# Editing a minibinder against a phage protein

The target is a phage protein: MKSYTQFLNEAVLNEASSTEIQAVAKAAIAAGKYSYKDASDESRFQFARDMKAEGFTGNAVSMAWKSLVATGAAFAKASGKPAPKADPKATQEKNIVKGIISKYEAILKELLVIKTEGQKLARAYSFKDNPHAHSLEYVEDIQKIIKDRIWSAKQIK

The starting minibinder: SPSEREVAEEFHRRMKTAKEFLASGENDGAALDVIHEVRVEYLAFKRGATPEEVAEDLRRRARAQ

Predicted structure:
Amino acid sequence: MKSYTQFLNEAVLNEASSTEIQAVAKAAIAAGKYSYKDASDESRFQFARDMKAEGFTGNAVSMAWKSLVATGAAFAKASGKPAPKADPKATQEKNIVKGIISKYEAILKELLVIKTEGQKLARAYSFKDNPHAHSLEYVEDIQKIIKDRIWSAKQIK
Amino acid sequence: SPSEREVAEEFHRRMKTAKEFLASGENDGAALDVIHEVRVEYLAFKRGATPEEVAEDLRRRARAQ
Repeated sequence: MKSYTQFLNEAVLNEASSTEIQAVAKAAIAAGKYSYKDASDESRFQFARDMKAEGFTGNAVSMAWKSLVATGAAFAKASGKPAPKADPKATQEKNIVKGIISKYEAILKELLVIKTEGQKLARAYSFKDNPHAHSLEYVEDIQKIIKDRIWSAKQIK
Repeated sequence: SPSEREVAEEFHRRMKTAKEFLASGENDGAALDVIHEVRVEYLAFKRGATPEEVAEDLRRRARAQ
């Protein structure tokens, strides 16, 4: 099992700015190594896997995907010519650790607000077959996973 | 326009897939972004608001804690 120190070191070594990840992704798409047909969840998750194979993880990967989709570069055709890799300057170690924990905490707060709002909406329905019940189940499951990730992240002395 | 049941079933499908990706640990940031976006879209439908209005409200409520 990885220690928290190993977890942070791996995240820091692979964490990079969105700009660097975009450049690596554009080069790989141009070379025909990766392709994405649309902005679906499935394409976003495949992009995250592909960037992990390039050595990138963390929130910057998701930021890069959103930027590539917004410009249309995510869906570019292969040119057959490999492009140079981006400048390897990476986000500083301490900022990466703070950013990961802060993103978990922000989403956990959002989930709490949405759970409360969803409960109010579910209570507004008088029928037993309430279509909102399933949506709330997954909110609670996700909260548990995130709390476990925050707890693990905070075990570093 | 889609029924409430259809919207709730699509929300359920997307949340389940995002939960599975989050649980995999491959990239929590990507999973969390999908989770945020799906919930914003769902609440926008329920409130009759734009996704941007809902996202701003969620940020405001989170800061007020």

All structures and outcomes here are computed predictions, and none has been checked by experiment.

## The loop and the start of helix 2

Round 1 tried D28Q, and the consequence was much weaker predicted binding. At the start of binder helix 2, D28 had formed a salt bridge with target R149 while resting against and hydrogen-bonding to target Y104. With glutamine, the binder could not be placed reliably. An amide can still hydrogen-bond, so the lost negative charge was probably what mattered.

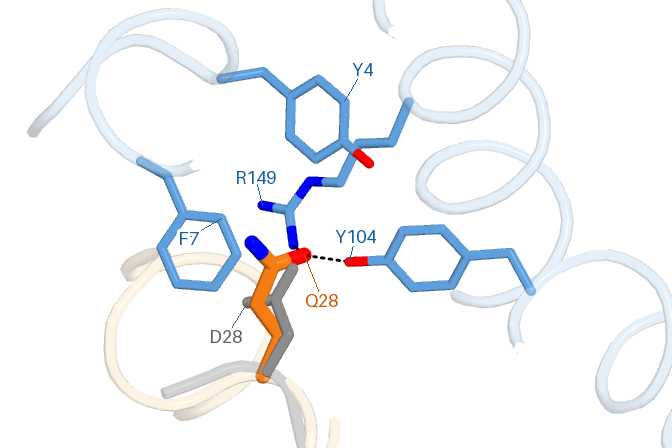
D28Q near target Y104 and R149, with the old side chain gray, the new one orange and target residues blue. Throughout, dashed lines are the polar contacts of just the one model drawn; a bond that most other predictions lack is treated as absent in the text.

In round 2, once E26R was in the sequence, predicted affinity was far lower. Binder loop residue E26 had lain along target R49 and paired with its charge. The variant had no dependable bound arrangement, plausibly because arginine brought a positive charge up to target R49 and K52.

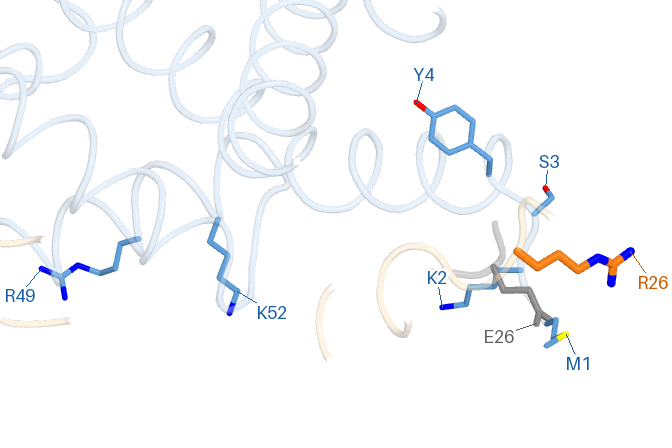
E26R with target K2, R49 and K52.

## Around the three helices

In round 3, modelled binding with A62W worsened. On binder helix 3, A62 had sat against target K109. Tryptophan kept that contact and also reached target A106, so the contacts alone do not explain the decline.

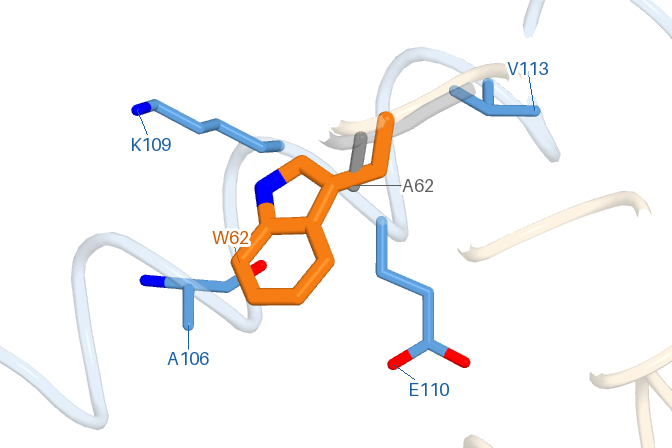
A62W beside target A106, K109, E110 and V113.

Round 4 put G29Q into binder helix 2, which weakened predicted binding. Glycine had only grazed target N59, S62 and K103, whereas glutamine pressed against target G58, N59 and I100. Binder E37 gained a salt bridge to target K66, but binder N27 lost its hydrogen bond to the backbone of target G58. A side chain here may have kept the neighboring loop from seating closely.

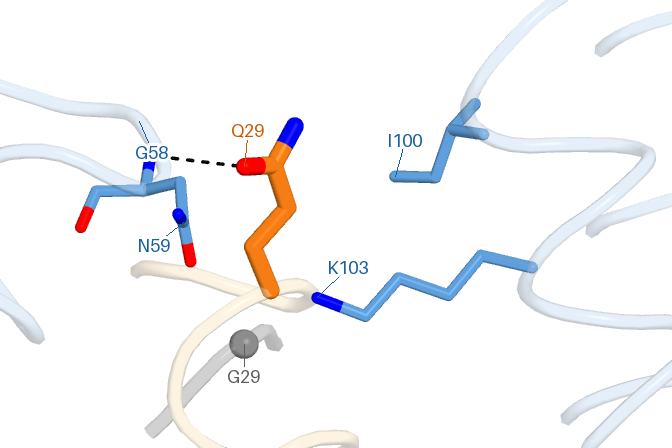
G29Q among target G58, N59, I100 and K103.

The E4M variant of round 5 was predicted to bind less tightly than the reference, still the starting design. Early in binder helix 1, E4 had brushed target Y125, and methionine made only glancing contact with target Y125 and H132. Over on helix 3, binder L58 and R61 lost touch with target V113, as did binder A62 with target K109, which suggests an indirect cost.

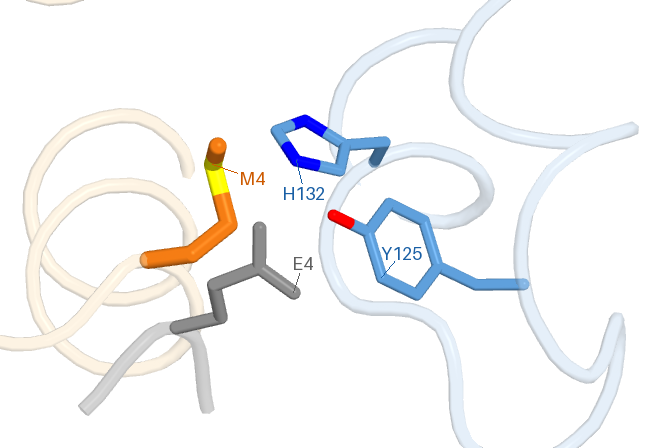
E4M next to target Y125 and H132.

## Helix 2 and its neighbors

In round 6, computed binding strength for A30N was far below that of the reference. Binder A30 had lightly touched target R44, F45, A48 and S62, and asparagine left no trustworthy model of the complex. Burying a polar amide beside F45 and A48 probably cost more in lost hydration than it returned.

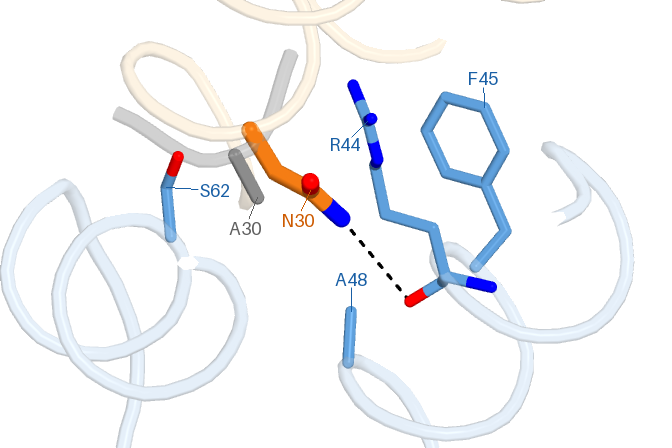
A30N facing target R44, F45, A48 and S62.

Round 7 tried A30V, with stronger predicted binding as the result. Valine settled firmly against the target residues that alanine had skimmed and also reached target V61, apparently filling a small, largely nonpolar hollow. Nearby, binder D33 traded its salt bridge with target K103 for one with R44, and binder E37 gained one with target K66. Binder N27 and L32 drew away from target A48 and K103, respectively. This variant became the reference.

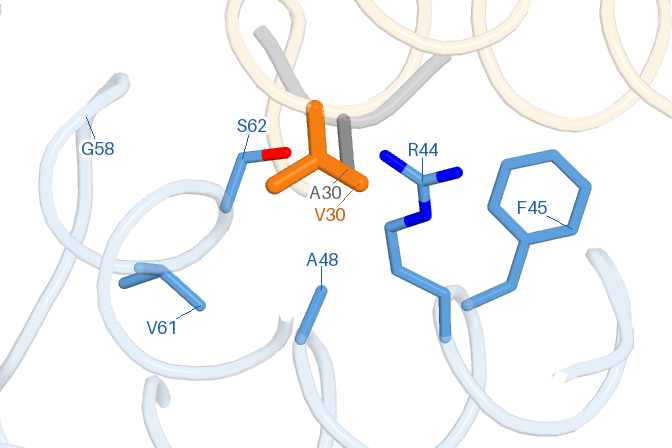
A30V with target R44, F45, A48, V61 and S62.

Once D33H was added in round 8, expected affinity was lower. Binder D33 had formed salt bridges with target R44 and K66 and a hydrogen bond with target S62. Histidine kept the hydrogen bond and touched target N59, but the charge pairing was gone. A mostly neutral ring seems a poor substitute for an acid in this basic patch.

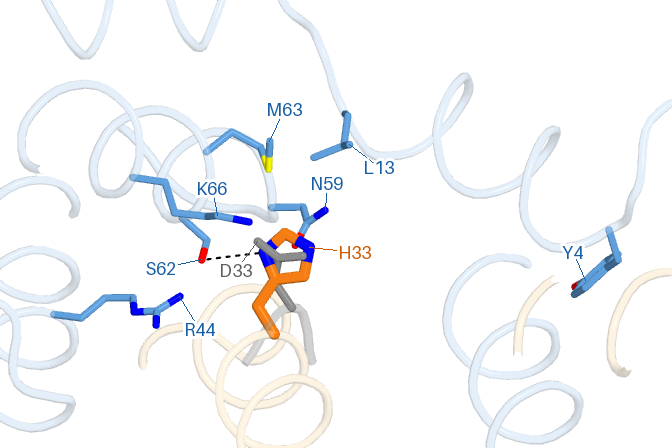
D33H near target R44, N59, S62 and K66.

In round 9, predicted binding with V30Y and K46L together worsened sharply. Tyrosine kept valine's partners and hydrogen-bonded to the backbone of target R44. Leucine, late in helix 2, kept lysine's contact with target L121 and added H132. Binder E4 gained hydrogen bonds, but the salt bridges from binder R13 to target E42 and from binder D33 to target R44 disappeared. Tyrosine may have overfilled the hollow, although neither edit was tested alone.

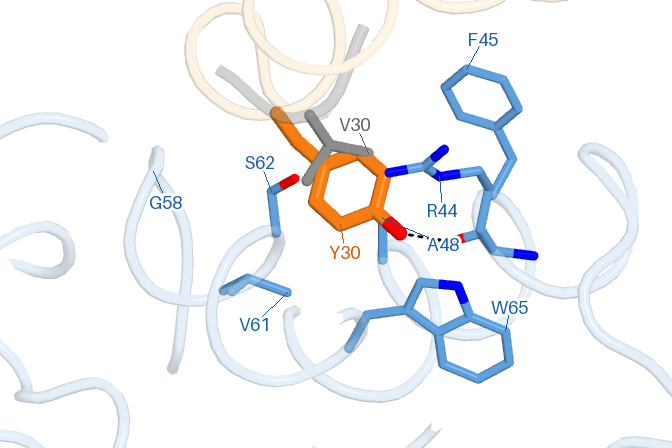
V30Y among target R44, F45, V61, S62 and W65.

Round 10 placed N27D and V34A in the binder, weakening modelled binding. In the loop, aspartate kept the hydrogen bond to the backbone of target G58 but leaned on T57 instead. On helix 2, alanine still met target R44 and F45 but no longer reached D41, and binder V30 lost contact with target R44. The thinner packing, the new charge or both could have been responsible.

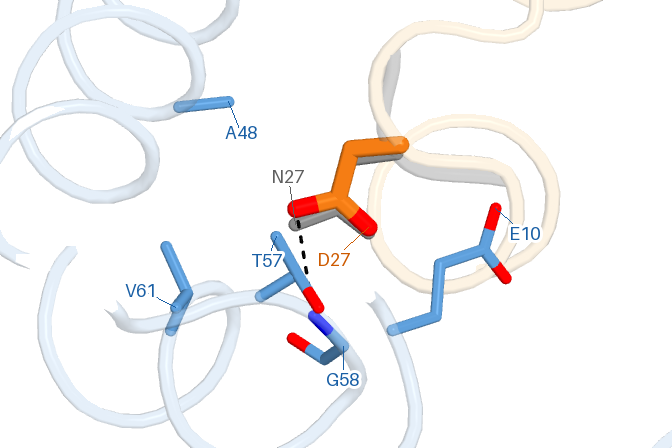
N27D beside target A48, T57, G58 and V61.

The F21L and H36R variant of round 11 was expected to bind far less tightly than the reference. On binder helix 1, the F21 ring had nestled against target F45, A48 and R49, while leucine found no lasting contact. Binder H36 had only just reached target E110, and arginine ended up near the like charge of target K103. The binder shifted, and its R13 and R14 lost their salt bridges to target E42 and D41. Lost aromatic packing and repulsion are both plausible causes, and this round could not separate them.

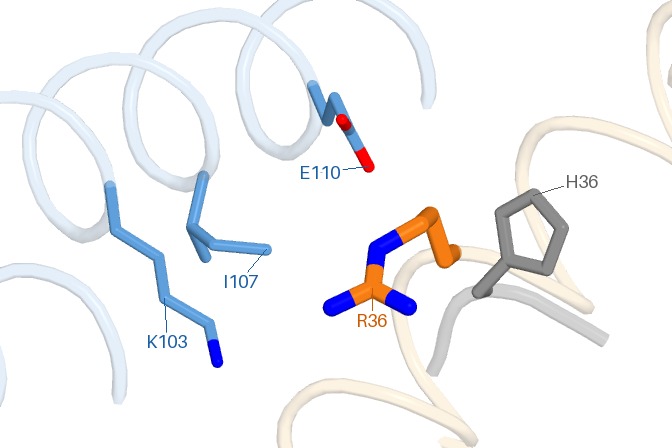
H36R with target K103, I107 and E110, the old binder overlaid on the new pose.

## Helix 1 and the later turns of helix 2

In round 12, predicted binding strength for A8F seemed level with the reference. Binder A8 had rested on target P131, and phenylalanine extended that contact to H134. However, binder H12 lost its own contact with target H134, and binder A23 and Y42 lost hydrogen bonds to the target. Gains and losses may have cancelled, and alanine stayed.

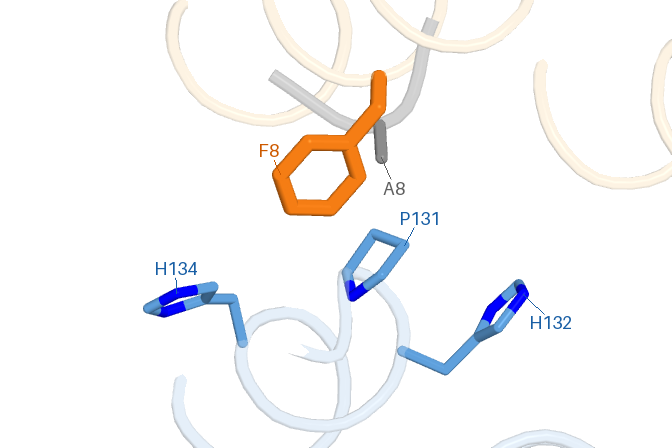
A8F next to target P131, H132 and H134.

Round 13 tried E37R, and the consequence was greatly weakened predicted binding. Binder E37 had formed salt bridges with target R44 and K66, whereas arginine held no consistent contact. Reversing the charge presumably turned attraction into repulsion, in the same basic patch that binder D33 faced.

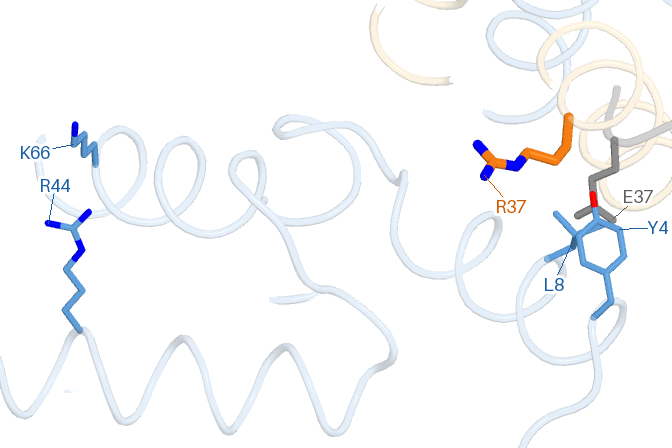
E37R near target R44 and K66.

Once H12L and R39M were in the sequence in round 14, predicted affinity was higher. On helix 1, leucine kept histidine's contacts with target H134 and Y138 and added S135. On helix 2, arginine had lain against target I114 without a salt bridge, while methionine reached E110 and L111 as well. Binder L32 and D33 also regained their contacts with target K103. Nonpolar side chains probably fitted these surfaces more snugly and were cheaper to bury, but the gain belongs to the pair. Both edits joined V30 in the new reference.

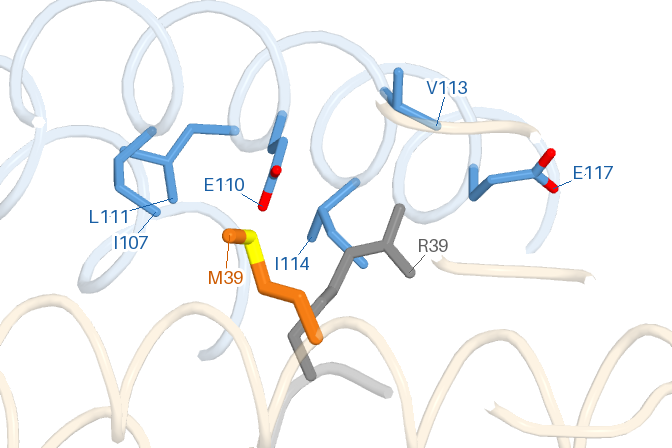
R39M among target I107, E110, L111 and I114.

## The end of helix 2 and the loop

In round 15, modelled binding with K46R held about steady. Arginine kept lysine's contact with target L121, touched target H132 and formed a salt bridge with target E117. Surface salt bridges compete with water, which may be why this one brought no clear gain. The reference kept lysine.

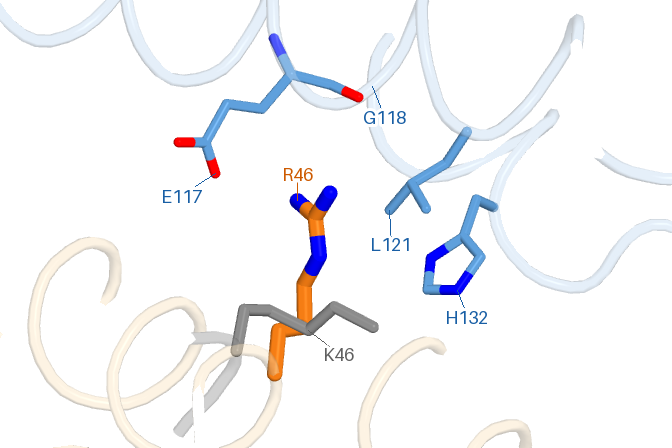
K46R beside target E117, L121 and H132.

Round 16 put E26W into the binder loop, leaving predicted binding about as it was, and the edit was not kept. Tryptophan gave up the salt bridge with target R49 but lay against R49 and K52, while binder R61 gained a salt bridge to target E117. Aromatic rings pair well with cationic side chains, which may have compensated. An acid was evidently dispensable here, so E26R more likely suffered from its positive charge.

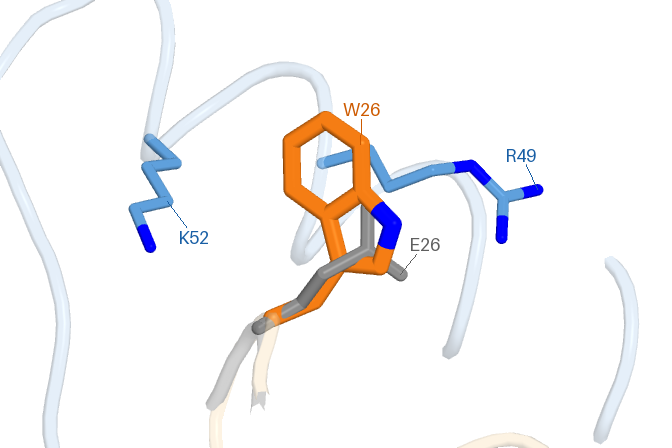
E26W with target R49 and K52.

## The whole interface

The best design carried H12L, A30V and R39M. It had a confidently modelled interface and was predicted to bind far better than the start.

Its sequence: SPSEREVAEEFLRRMKTAKEFLASGENDGVALDVIHEVMVEYLAFKRGATPEEVAEDLRRRARAQ

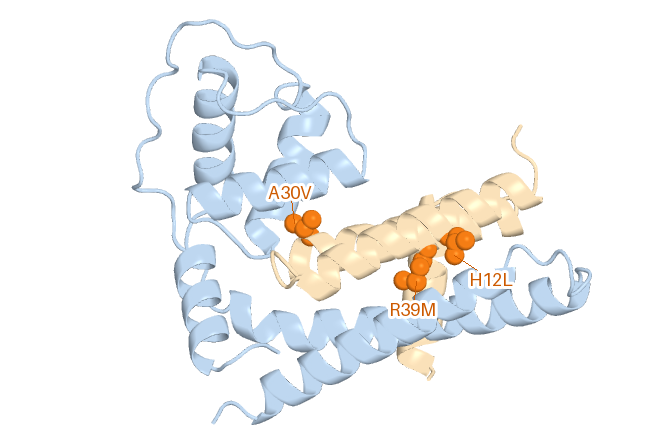
The final complex, with the target pale blue, the binder pale orange and the side chains that differ from the start as orange spheres.

The predictions favor a binder that meets this target's basic residues with acids: D28 toward target R149, and D33 and E37 toward the patch of target R44, K66 and K103. Binder position 26 accepted glutamate or tryptophan.

They also favor nonpolar side chains sized to fit. The clearest case is valine at binder position 30, against target F45, A48 and V61. Binder L12 near target Y138 and binder M39 near target L111 and I114 are supported as a pair. Keeping binder F21 and V34 against target F45 looks sensible, though each was changed only alongside another edit.

In the binder, the predictions argue against arginine at 26 or 37, removing the acid at 28 or 33, glutamine in place of G29, and a polar or possibly a bulky residue at 30. Methionine at 4 and tryptophan at 62 were also disfavored, and extra contacts at 8 and 46 brought no clear benefit.